Biochemist: The target is a metal-binding protein from Roseobacteraceae.

Target sequence: MHKRHFLIATASFLVVRPALAAGTSTLKVAKSPTCGCCTAWVEQMREAGFAVDTQDVDQDTLYALKDRLGITPDLEGCHTATIGDYFIEGHVPAEDIRRLLANATEARGIAVPGMPMGSPGMDMGGAREAYDVVLVLKDGSTQVFARHS

Starting minibinder: DPKQRIRNYVLEQMPMAFWDLIQEIIRMEKETSSEEVREALERLFLSMIEEFIPFMREVSRRMQEDPEFFDFMKRLRIQ

Structural biologist: All the structures and outcomes here are computed predictions, untested by experiment.

Biochemist: Does the F52R mutant gain or lose affinity?

Structural biologist: It loses a great deal of predicted affinity. The binder's Phe52, on helix 2, rests against target Met117, and with arginine no reliable complex emerges. A charge probably suits that greasy contact poorly. The starting design remains the parent, the best so far.

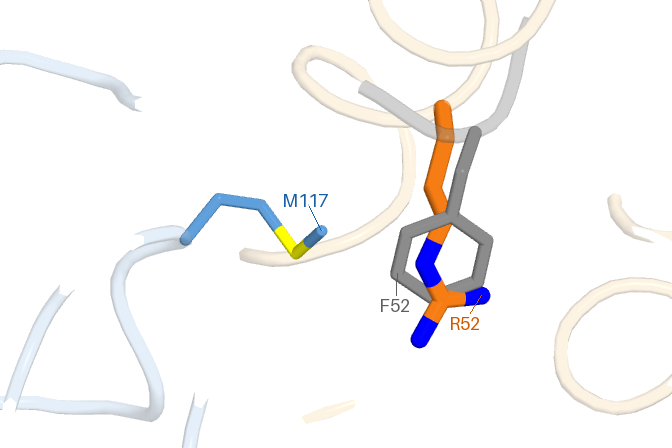
F52R beside target Met117, with the old side chain gray, the new one orange and target residues blue. The close-ups each come from a single predicted structure, whose polar contacts are dashed; some don't hold up in repeat predictions, and the text doesn't count them.

Biochemist: I'm tempted to drop Q4S with N8I. Would I miss a better binder?

Structural biologist: No, drop it; predicted binding declines steeply. On binder helix 1, Gln4 touches target Pro73, while Asn8 hydrogen-bonds to that proline's backbone and to target Glu76. The mutant cannot be placed with confidence. Isoleucine's side chain cannot make those bonds, though either change could be responsible.

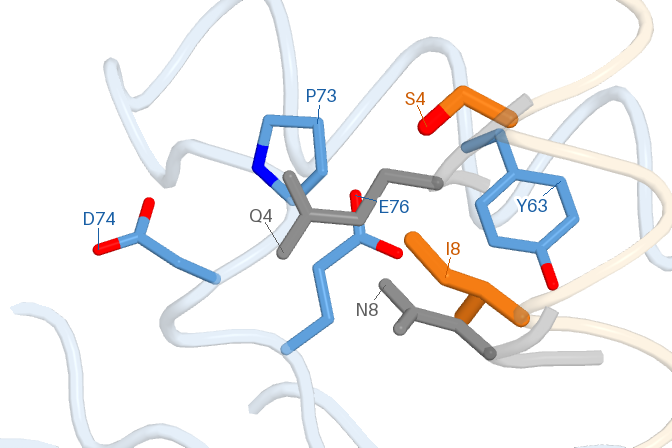
Q4S and N8I near target Pro73, Asp74 and Glu76.

Biochemist: Would F45R with I53R compromise the binder's hold?

Structural biologist: Unlikely; the hold is predicted to tighten greatly. On binder helix 2, Phe45 only grazes target Met124 and Gly125, whereas Arg45 hydrogen-bonds to the Met124 backbone. Binder Arg53 keeps isoleucine's contacts with target Met117 and Glu129, and binder Ile49 now reaches target Gly126. The new bond may anchor this loop, but the changes aren't separated. This becomes the parent.

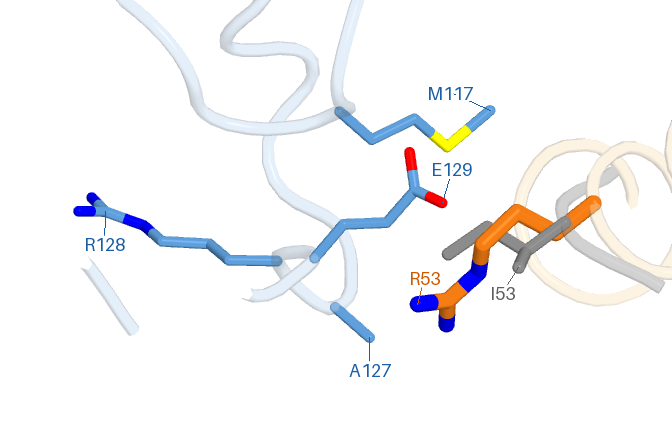
I53R beside target Met117 and Glu129.

Biochemist: Would ordering W19H give me a better binder?

Structural biologist: No, a worse one is expected. The binder's Trp19, on helix 1, spans target Gly36, Cys37, Ala40, Met122 and Met124 and bonds to the Gly121 backbone. Histidine keeps that bond but covers only Cys37 and Met122. The smaller, more polar ring probably fills the site less well, despite new hydrogen bonds elsewhere.

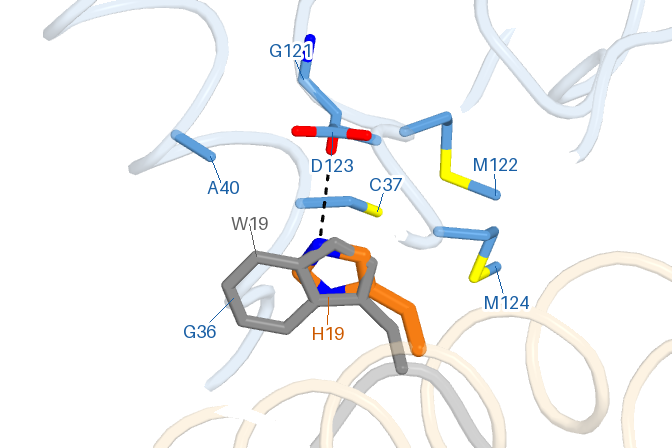
W19H among target Cys37, Gly121, Met122 and Met124.

Biochemist: Any binding penalty from P15H?

Structural biologist: None; it's a predicted bonus. Both residues lie against target Met115. Binder Gln4 gains target Asp74, while binder Met16 loses Met115, so the contacts offer no clear explanation. Replacing proline may steady helix 1 by restoring a backbone hydrogen-bond donor. His15 joins the parent.

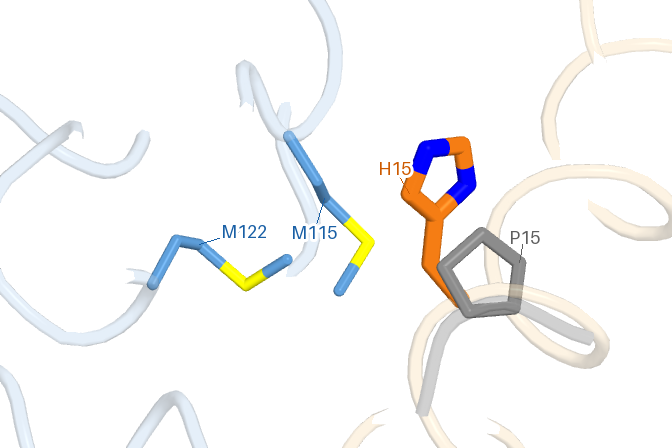
P15H near target Met115 and Met122.

Biochemist: Briefly, how does Q4Y with I22F affect binding?

Structural biologist: It erodes modelled binding. On binder helix 1, Tyr4 meets target Pro73 and Asp74 as glutamine does, and Phe22 adds target Gly125 to the existing Met124 contact. However, the binder's Trp19, Arg45 and Ile49 all lose their interactions with Met124. The larger ring at 22 may crowd them, although I can't exclude an effect of Tyr4.

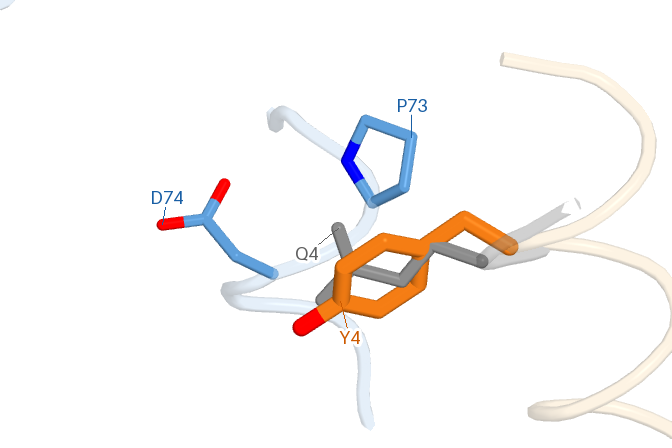
Q4Y beside target Pro73 and Asp74.

Biochemist: Tell me whether W19Q with R53Y gains or loses affinity.

Structural biologist: It loses heavily in the prediction. Binder Gln19 keeps target Cys37, Met124 and the Gly121 bond but gives up Gly36 and Met122. Binder Tyr53 adds hydrogen bonds to target Glu129 and the Met115 and Met117 backbones, while its neighbour Phe52 leaves Met117. The extra polar bonds apparently cannot replace the lost packing.

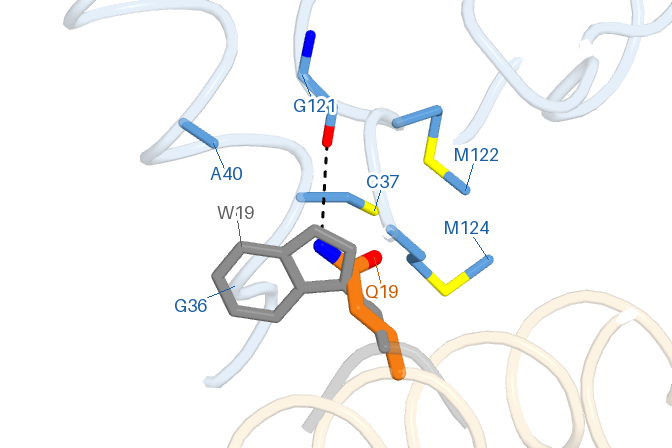
W19Q among target Gly36, Cys37, Met122 and Met124.

Biochemist: Would dropping W19Y mean missing a better binder?

Structural biologist: No, it's predicted to bind about the same. Tyrosine preserves the contacts with target Gly36, Cys37, Met122 and Met124. The bond to target Gly121 goes, while binder Gln23 and Arg45 gain bonds to the backbone of target Asp123 and Gly125. A broad aromatic ring seems sufficient. The parent keeps Trp19.

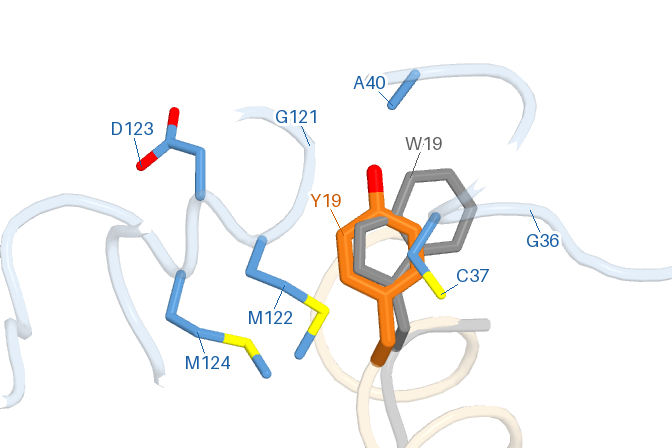
W19Y among target Cys37, Gly121, Met122 and Met124.

Biochemist: Is R45Y with I49V likely to compromise the hold?

Structural biologist: Yes, the predicted hold weakens severely. In the parent, Arg45 bonds to the target's Met124 backbone, and Ile49, a turn along helix 2, nestles against target Met117, Met124 and Gly126. The mutant has no convincing bound arrangement. Tyrosine may miss the bond, the shorter valine may leave a gap, or both.

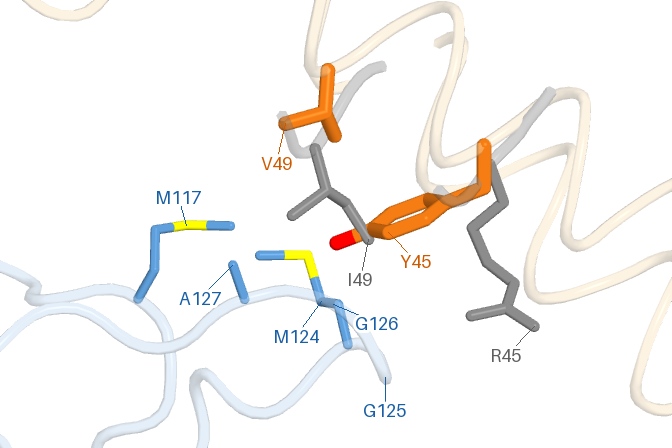
R45Y and I49V laid onto the parent's pose, near target Met117, Met124 and Gly126.

Biochemist: Would ordering M16W with D20L improve on what I have?

Structural biologist: No, it's computed to bind worse. On binder helix 1, Met16 touches target Cys35, and tryptophan extends that to Cys37, Cys78 and Met115. Binder Asp20 only brushes target Gly36, and leucine finds no lasting partner. Amid other shifts, binder Trp19 loses target Met124. The added bulk may disturb Trp19, or an exposed leucine may be costly.

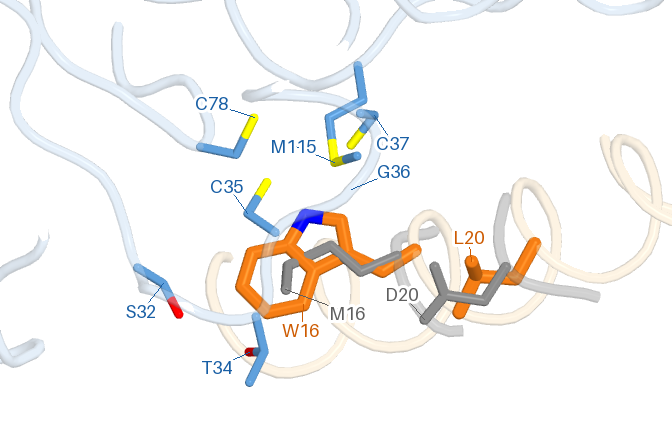
M16W and D20L near target Cys35, Gly36, Cys37 and Cys78.

Biochemist: Any penalty from R5Q with R53P?

Structural biologist: None predicted, and no bonus either. On binder helix 1, Gln5 stays against target Tyr63 but trades arginine's salt bridges with Asp67 and Glu76 for a hydrogen bond and packing with Glu76. Binder Pro53 still meets target Met117 and Glu129. Those bridges look dispensable, unless the changes offset each other. Neither is kept.

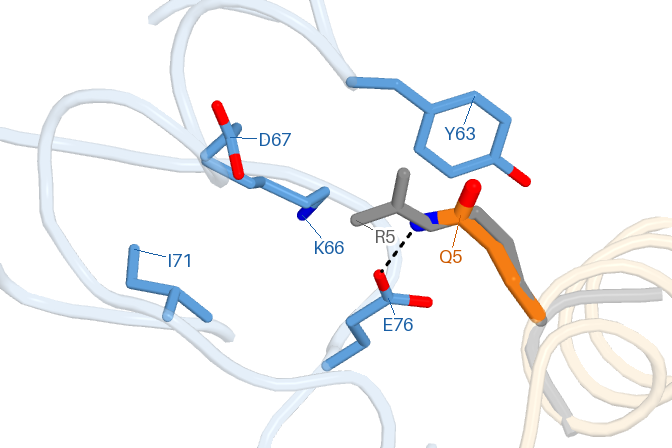
R5Q near target Tyr63, Asp67 and Glu76.

Biochemist: What does R45E do to binding?

Structural biologist: It erodes predicted binding drastically. Glutamate cannot donate the hydrogen bond that binder Arg45 gives the target's Met124 backbone, and no dependable pose appears. This single change suggests that the loop favors a donor here over a negative charge.

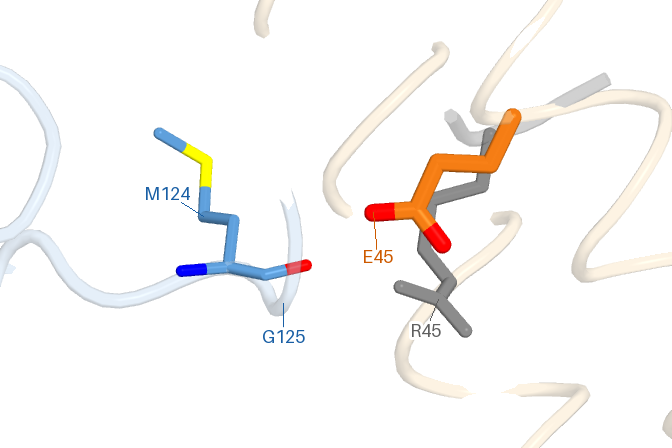
R45E laid onto the parent's pose, beside target Met124 and Gly125.

Biochemist: Does W19F with R53M gain or lose affinity?

Structural biologist: Neither; predicted affinity is about unchanged. Binder Phe19 loses target Met122 and the Gly121 bond but keeps Gly36, Cys37 and Met124 and adds Ala40. Binder Met53 adds target Ala127, and binder Arg57 forms a salt bridge with target Glu129. Gains and losses may balance, and the parent stands.

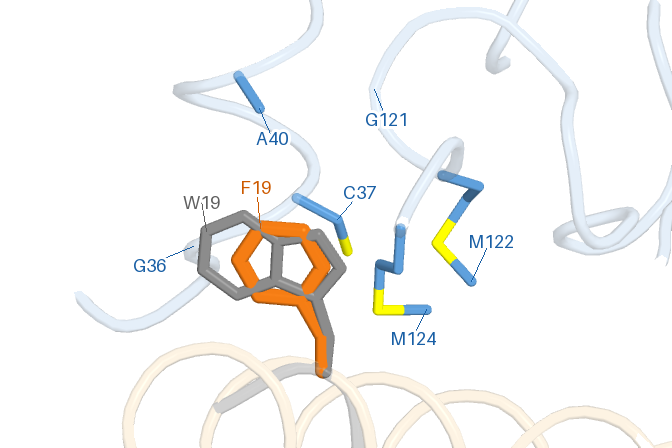
W19F among target Gly36, Cys37, Ala40 and Met124.

Biochemist: If I leave out I22M, do I miss a better binder?

Structural biologist: No, modelled binding is much the same. Isoleucine and methionine both lean on target Met124, so either nonpolar chain seems adequate. The parent keeps Ile22.

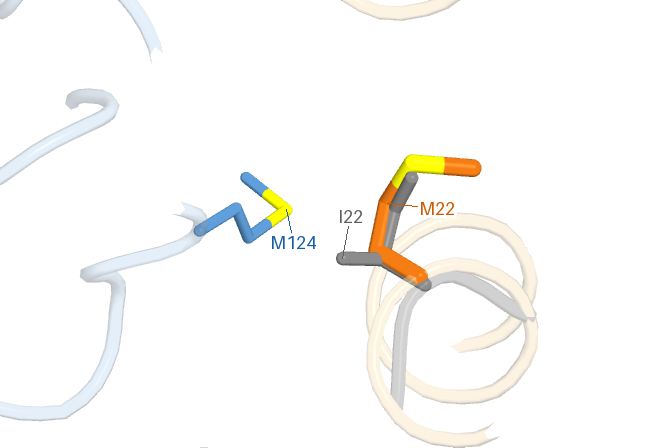
I22M beside target Met124.

Biochemist: Would E12F compromise the hold?

Structural biologist: Unlikely; the hold is expected to stay about the same. The binder's Glu12, on helix 1, touches target Cys78 and Met115 and sits near the similarly charged Glu76. Phenylalanine removes that pairing and adds packing against target Glu76, Gly77 and Gly114. The contacts don't explain why that brings no gain. Glu12 stays.

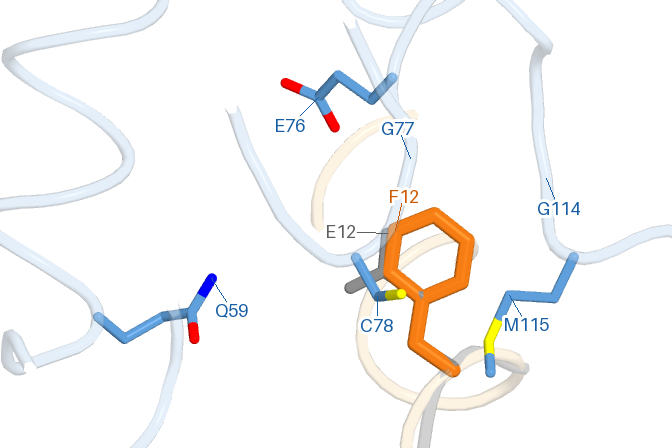
E12F near target Glu76, Cys78 and Met115.

Biochemist: Would ordering R53I with Q64R give me a better binder?

Structural biologist: Yes, a better one is predicted, and both changes are kept. Binder Ile53, the starting residue, retains target Met117 and Glu129 and adds Ala127. Binder Ile49 also reaches Ala127, and binder Arg57 pairs with Glu129, though Trp19 loses target Met122. Position 64, on binder helix 2, has no persistent target contact either way. Better nonpolar packing is plausible, but Arg64 could help indirectly.

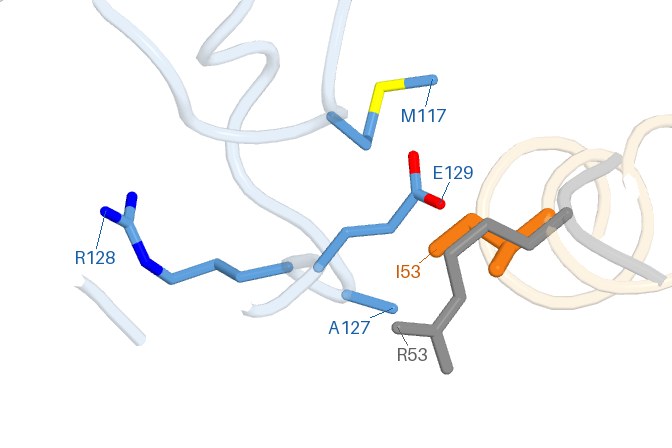
R53I beside target Met117, Ala127 and Glu129.

Biochemist: Which design is best overall?

Structural biologist: That mutant, which carries P15H, F45R and Q64R relative to the start. It has a confidently modelled interface and far better predicted binding.

Its sequence: DPKQRIRNYVLEQMHMAFWDLIQEIIRMEKETSSEEVREALERLRLSMIEEFIPFMREVSRRMREDPEFFDFMKRLRIQ

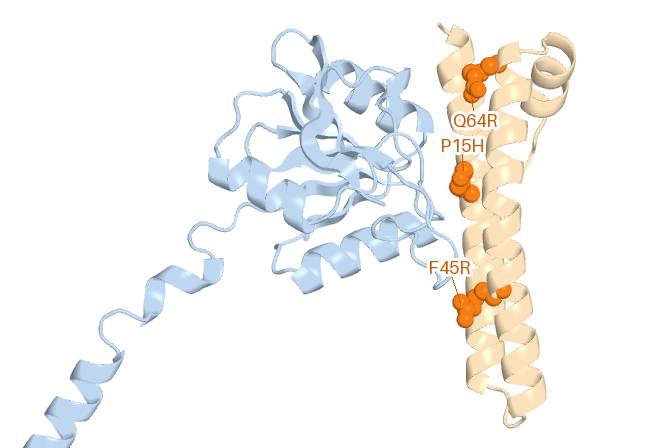
The final complex, with the target pale blue, the binder pale orange and side chains differing from the start as orange spheres.

Biochemist: So what does this target want from a binder?

Structural biologist: The predictions favor nonpolar packing around the target's loop residues Met117 and Met124, supplied by binder Phe18, Ile22, Ile49, Phe52 and Ile53, with binder Arg45 bonding to the loop's backbone. They favor a broad aromatic at binder position 19, tryptophan or tyrosine and perhaps phenylalanine, and histidine over proline at 15. Binder Gln4 and Asn8 engage the target around Pro73 and look best kept as a pair, while binder positions 5, 12 and 53 seem more tolerant.

They argue against arginine at binder position 52, glutamate at 45 and smaller polar residues at 19. Extra bulk at 16 or 22 deserves caution, though it appears only in paired changes. Added contacts often bring no predicted gain when existing packing on the target's methionines is lost.